Side-chain preferences of a minibinder against an EthD family reductase

The surface that the binder covers on its target, an EthD family reductase from Polyangium, consists mostly of helices, together with a following loop and part of a strand. It mixes hydrophobic side chains with polar and charged ones. All structures and outcomes here are computed rather than measured, each effect coming from a comparison of predicted interfaces.

Target sequence: MYRVTILYPHAEGKRFDLDYYVQKHVPMVRALLGPFGLRSAEVAEGLPRNGAPPPFVVIASMTFDSLEDFQRGMAQHGRQINEDLPSYTDMKPTFQVSRIL

Starting binder sequence: GYEYEVILPSGVDLFKLREEIAEAAEKVLAEIEEDEDVLMFMLFIVPTPKGSLIVMQFVSSKSPEEVKEKFREYAERLLKIIKEFAASR

This is the structural model for those sequences.
């Protein structure tokens, strides 16, 4: 199984619309990628520590049966998914693809 | 956002070689990563019966007039590298 992690780094003056992300964006991703072996999609909000902002305001994770399934789903639906990014943030996300051991 | 799709009718399984392709393209990929006009870039390689489907996707907050030509040039540079890589195999 494979995990795709999306990390939205904290930066001064940048915004993240968490309500839109959780209520609109992630449900759309689940609907579009579900047929391509999406097993789970999780969103974690970063919490302040000792008065400092979190390194990442949001960390989202998706789990797929195979990397090929993720590639096919994103080749077909990725434009719609990715074009929605400015609707909820002006941050530049970082991505990591991992194998679950 | 901007999307480039092309099928390369090569006998080479480019999906299996995607990490080697990324290494060959590391300079262009680094330029894209550092470009503030690029909020997101993704490159997908999908096996199909006709060959490898190459999909390149860019997201920007800028208008098409500001970025369309630059993103096309990134995509063309990446595709050239992928074609040369496939031809060398």
């Amino acid at each position: 199984m494979y995990r795709v992690t999306i990390l939205y780094p904290h930066a001064e003056g940048k915004r993240f619309d968490l309500d839109y992300y959780v209520q609109k964006h992630v449900p759309m991703v689940r609907a579009l990628l579900g047929p391509f072996g999406l097993r789970s999609a999780e969103v974690a909000e970063g919490l302040p520590r000792n008065g400092a902002p979190p390194p990442f305001v949001v960390i989202a994770s998706m789990t797929f049966d195979s990397l090929e399934d993720f590639q096919r789903g994103m080749a077909q639906h990725g434009r719609q998914i990715n074009e929605d990014l400015p609707s909820y943030t002006d941050m530049k996300p970082t991505f990591q693809v991992s194998r679950i051991l | 956002g901007y999307e480039y799709e092309v099928i390369l009718p090569s006998g080479v399984d480019l999906f299996k070689l995607r990490e080697e392709i990324a290494e060959a393209a590391e300079k262009v990929l680094a330029e894209i990563e550092e470009d503030e006009d690029v909020l997101m870039f993704m490159l997908f390689i999908v096996p199909t019966p006709k060959g490898s489907l190459i999909v390149m996707q860019f997201v920007s907050s800028k208008s098409p007039e500001e970025v369309k030509e630059k993103f096309r040039e990134y995509a063309e540079r990446l595709l050239k590298i992928i074609k040369e890589f496939a031809a060398s195999r």

The 89-residue minibinder lays its second and third strands across this surface, meeting target residues from F70 to F95. Its first helix and the loop after it add contacts at either end. Each round mutates the running best, which is initially the starting design.

1. Given S61K, the binder is predicted to bind the target about as well as before. The loop serine has no steady partner, whereas the lysine reaches target D90. The charges are complementary, but such a pairing may be worth little where water competes for both groups. Serine stays for the next round.

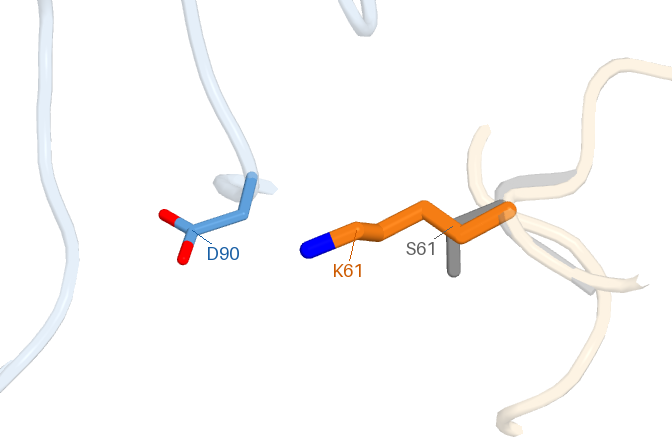
S61K beside target D90, with the old side chain in gray, the new one in orange and the target in blue. Here and below, any dashes link polar atoms that lie close in one sampled model; a bond that most other predictions lack is treated as absent in the text.

2. If M40W goes ahead, the running best is expected to remain the better binder. M40, on the binder's second strand, rests against target N82, L85 and F95. Tryptophan keeps these partners, adds I6 and P93, and hydrogen-bonds to N82, but binder I45 loses its backbone hydrogen bond to target Q71. The bulky ring may disturb the seating of the strand, and it is not kept.

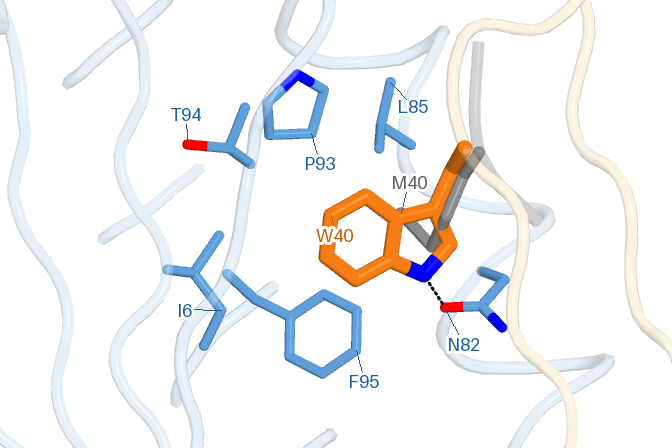
M40W among target I6, N82, L85, P93, T94 and F95.

3. With M40V, predicted binding comes out stronger than for the running best. Valine keeps the contact with target F95 and exchanges N82 and L85 for P93. A compact, β-branched side chain is well suited to a strand, and it probably meets this hydrophobic patch without crowding it. M40V is carried forward.

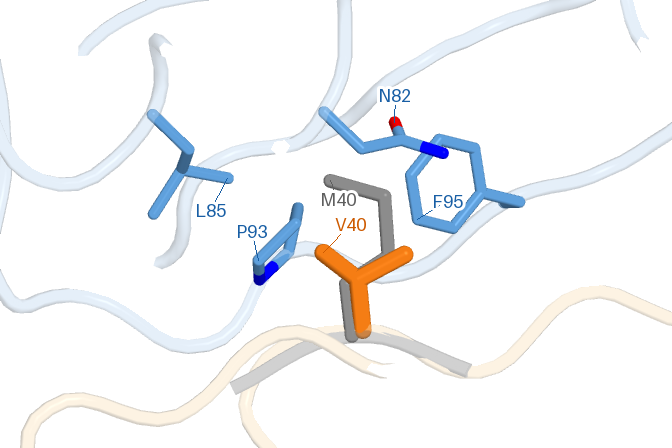
M40V with target N82, L85, P93 and F95.

4. For Q57N, the computed affinity goes down. On the binder's third strand, glutamine lies against target G78 and hydrogen-bonds to both N82 and the backbone of M74. Asparagine, shorter by one methylene, retains only the bond to N82, and binder F44 trades target F70 for A75. The lost reach appears costly in this setting, and the running best stands.

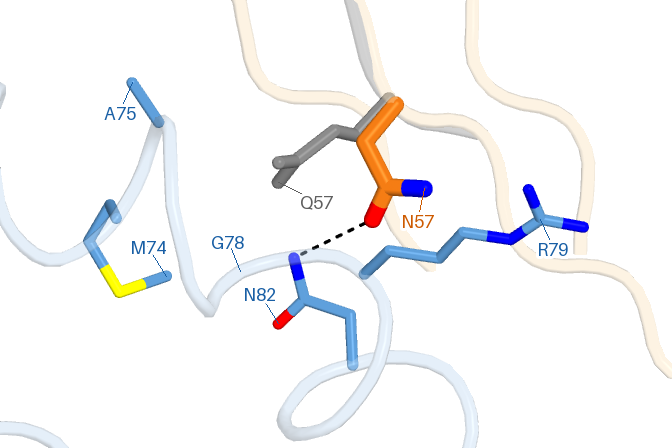
Q57N with target M74, A75, G78, R79 and N82.

5. The binder carrying A24K underperforms the running best in modelled binding. Neither residue at this first-helix position has a lasting contact with the target. Elsewhere, binder I32 and V40 gain contacts, but binder F15 parts from target L67, E68 and Q71. This suggests an indirect effect on the placement of the helix, and alanine is retained.

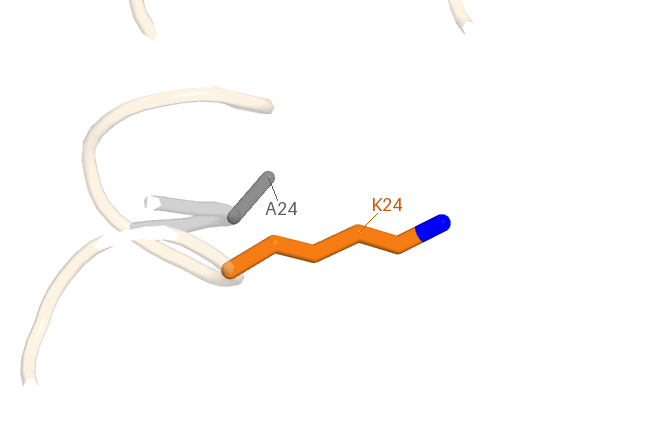
A24K, with no target residue near enough to be drawn.

6. If the binder is given L53P, it is predicted to bind less well. The third-strand leucine only grazes target A75, and proline has no steady contact. The binder also shifts on the target, and its F15 leaves target L67, E68 and Q71. Proline lacks the amide hydrogen used in strand pairing, so distortion of the sheet is a plausible cause. The mutation is dropped.

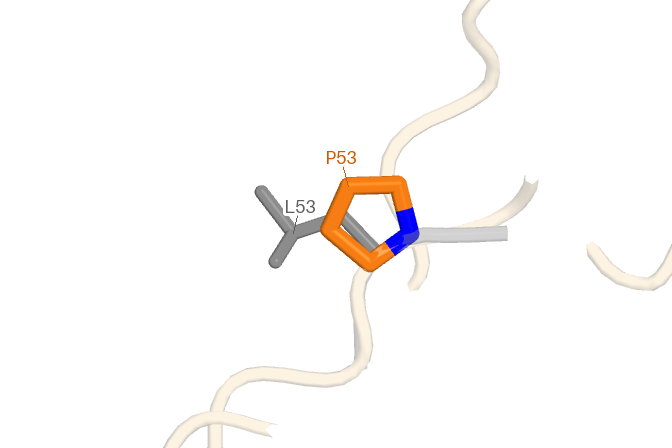
L53P, with the old binder laid onto the new pose and no target residue close enough to draw.

7. If F44M and I45N are made together, the running best is expected to keep its lead in binding. On the second strand, F44 lies against target F70, Q71 and M74, while the backbone bond of I45 ties it to Q71. Afterwards, methionine merely brushes target M74 and R79, and asparagine has no stable partner. Binder V40 also loses target P93 and F95, although binder E3 gains a salt bridge to target R79. This round alone cannot apportion the loss between the mutations, and the pair is set aside.

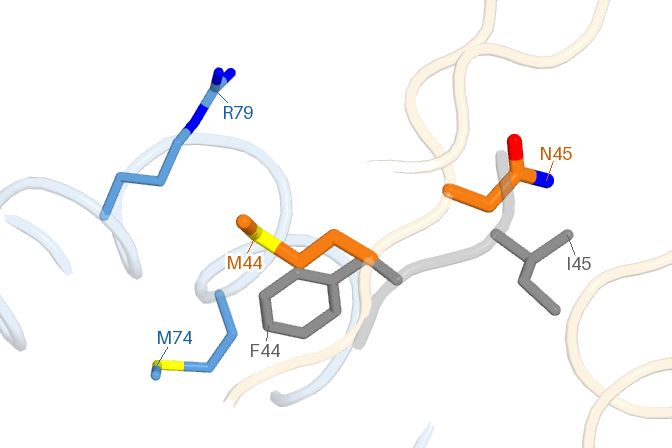
F44M and I45N near target M74 and R79, with the old binder laid onto the new pose.

8. With F15L, computed binding comes out weaker. The phenylalanine of the first helix spans target L67, E68 and Q71, whereas leucine scarcely reaches Q71. Binder I45 and V46 lose their hold on that glutamine as well. The broad ring seems to steady this end of the interface, and it stays.

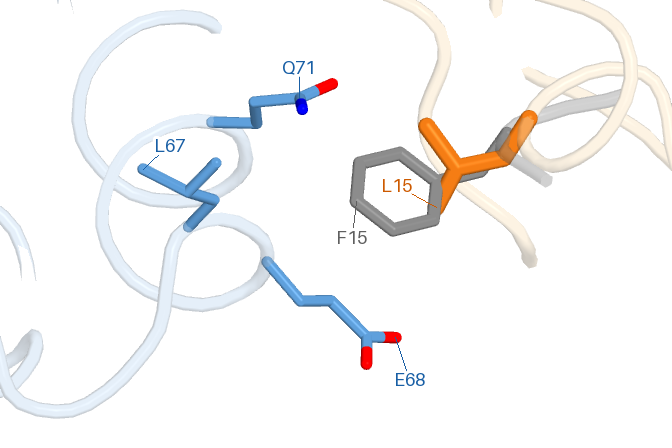
F15L facing target L67, E68 and Q71.

9. For F44M alone, the predicted affinity goes up. Methionine keeps target Q71 and M74 and touches A75 in place of F70. Binder I32 gains a backbone hydrogen bond to target K92, while binder V40 exchanges target P93 for N82. A flexible chain may follow the helical surface better than a rigid ring does. The result also points to I45N as the damaging member of the pair in round 7. F44M joins M40V in the running best.

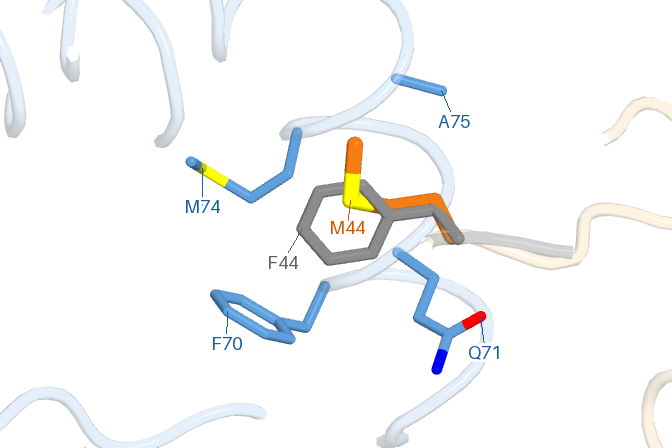
F44M against target F70, Q71, M74 and A75.

10. A binder carrying V46A and P47V falls short of the running best in predicted binding. On the second strand, V46 touches target Q71 and R72, but alanine keeps only R72. The contact of P47 with target E68 becomes marginal with valine, and binder I32 loses its bond to target K92. Thinner packing may explain the result, though neither mutation is tested alone. Both are discarded.

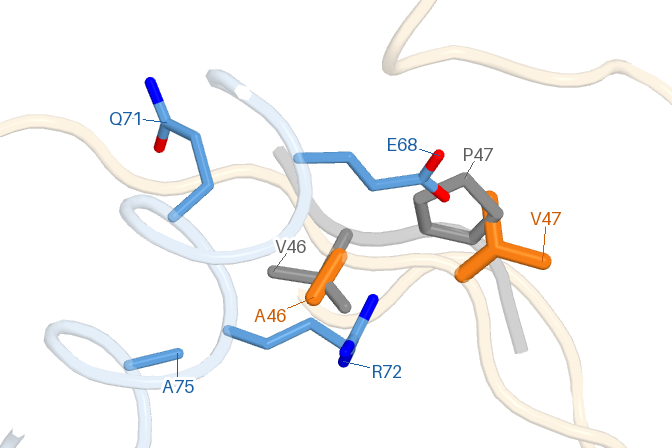
V46A and P47V with target E68, Q71, R72 and A75.

11. Given Q57N and S61K together, the binder is predicted to bind better. N57 again keeps the hydrogen bond to target N82 and gives up M74 and G78, but now it also leans on R79. Binder M42 moves from target F95 to G78, binder M44 gains target F70, and binder L39 loses target K92. K61 sits near target R15, a like charge that offers no evident benefit. Neither mutation helps alone in rounds 1 and 4, so the gain may depend on their combination or on the changed background, which now includes M44. Both are carried forward.

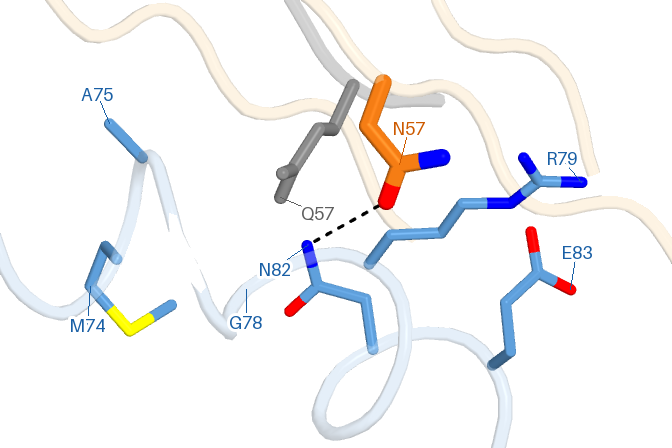
Q57N with target M74, A75, G78, R79, N82 and E83.

12. If the reversion M44F goes ahead, the running best is expected to be the better binder by far. Both side chains touch target F70, Q71, M74 and A75, so the partners alone do not explain the difference. Nearby, binder V40 loses target L85 and binder M42 returns from target G78 to F95, hinting that the ring unsettles packing along the strand. Methionine stays, in agreement with round 9.

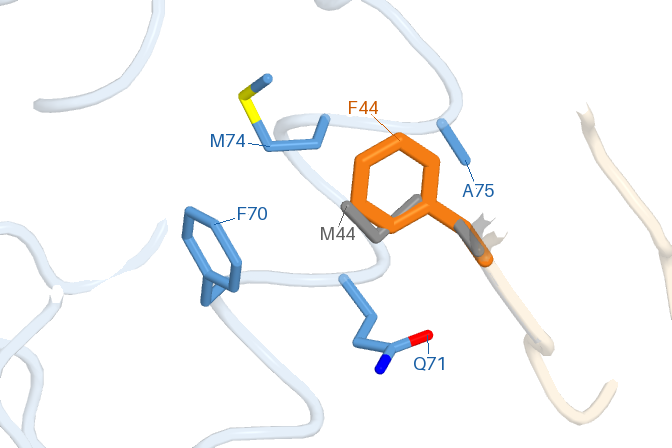
M44F against target F70, Q71, M74 and A75.

13. With I32H, modelled binding comes out weaker than for the running best. Either residue at this position, late in the first helix, makes the backbone hydrogen bond to target K92, and binder L39 even gains a contact with that lysine. The contacts do not account for the decline, and isoleucine is kept.

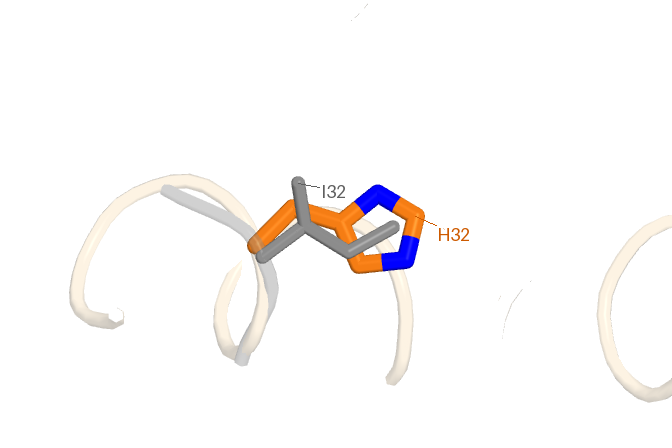
I32H, with no target residue close enough to appear.

14. For V40D, the predicted affinity falls sharply. Valine sits against target N82, L85 and F95, whereas the aspartate variant cannot be placed reliably on the target, so its contacts are unknown. A likely reason is the cost of stripping water from a charge in a largely hydrophobic patch. Valine remains.

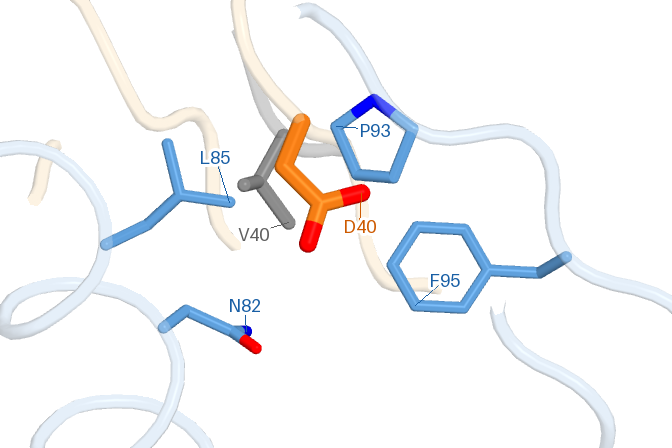
V40D with target N82, L85, P93 and F95, the variant laid onto the earlier design's pose.

15. The binder carrying M42L trails far behind the running best in computed binding. Leucine meets target M74 and G78 just as methionine does. Further along the second strand, however, M44, I45 and P47 lose their respective contacts with target F70, Q71 and E68. The branched side chain may prevent the strand from lying close to the target helix, and it is not adopted.

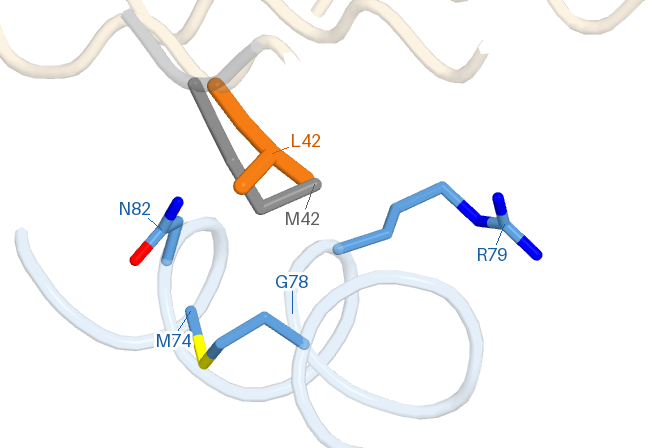
M42L with target M74, G78, R79 and N82.

16. If the binder is given V12I, it is expected to bind much as it does already. Neither side chain at this loop position engages the target steadily. Binder P47 loses a backbone hydrogen bond to target R72 without evident cost, and the running best is unchanged.

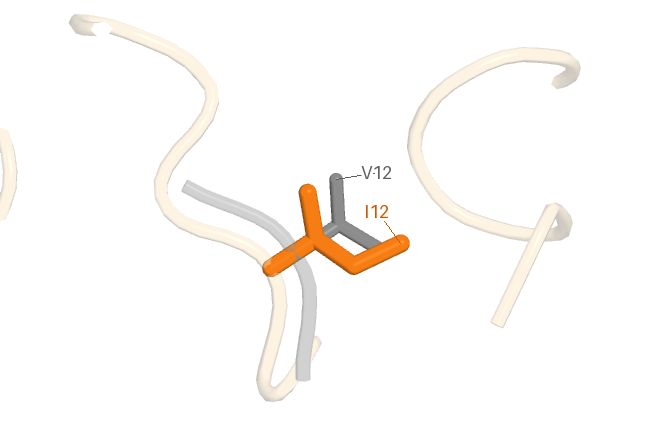
V12I, with no target residue within drawing range.

The best design overall carries M40V, F44M, Q57N and S61K. It is predicted to bind far better than the starting design, and its interface is modelled with confidence.

Final binder sequence: GYEYEVILPSGVDLFKLREEIAEAAEKVLAEIEEDEDVLVFMLMIVPTPKGSLIVMNFVSKKSPEEVKEKFREYAERLLKIIKEFAASR

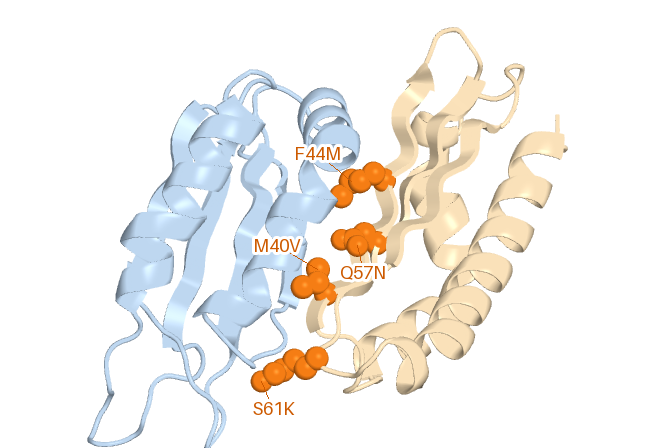
The whole final complex, with the target in pale blue, the binder in pale orange and the side chains that differ from the start as orange spheres.

The predictions favor an interface built on the binder's second strand, where the shape of a hydrophobic side chain seems to matter more than the range of its contacts. Position 40 does best with a compact valine against target L85 and F95. Positions 42 and 44 do best with flexible methionines along the target helix from F70 to G78. An aromatic ring at binder position 15 is favored over leucine against target L67, E68 and Q71, as is retaining binder I45 and the V46 and P47 pair nearby.

Around this core, the favored design makes backbone hydrogen bonds to target Q71 and K92 and places an amide at position 57 to bond with target N82. Asparagine is preferred there only in the design that also has K61 and M44. The predictions argue against a bulky ring or a negative charge at binder position 40, leucine at 42, phenylalanine at 44 and proline at 53. They also disfavor A24K and I32H in the first helix, even though neither removes a target contact at its own position.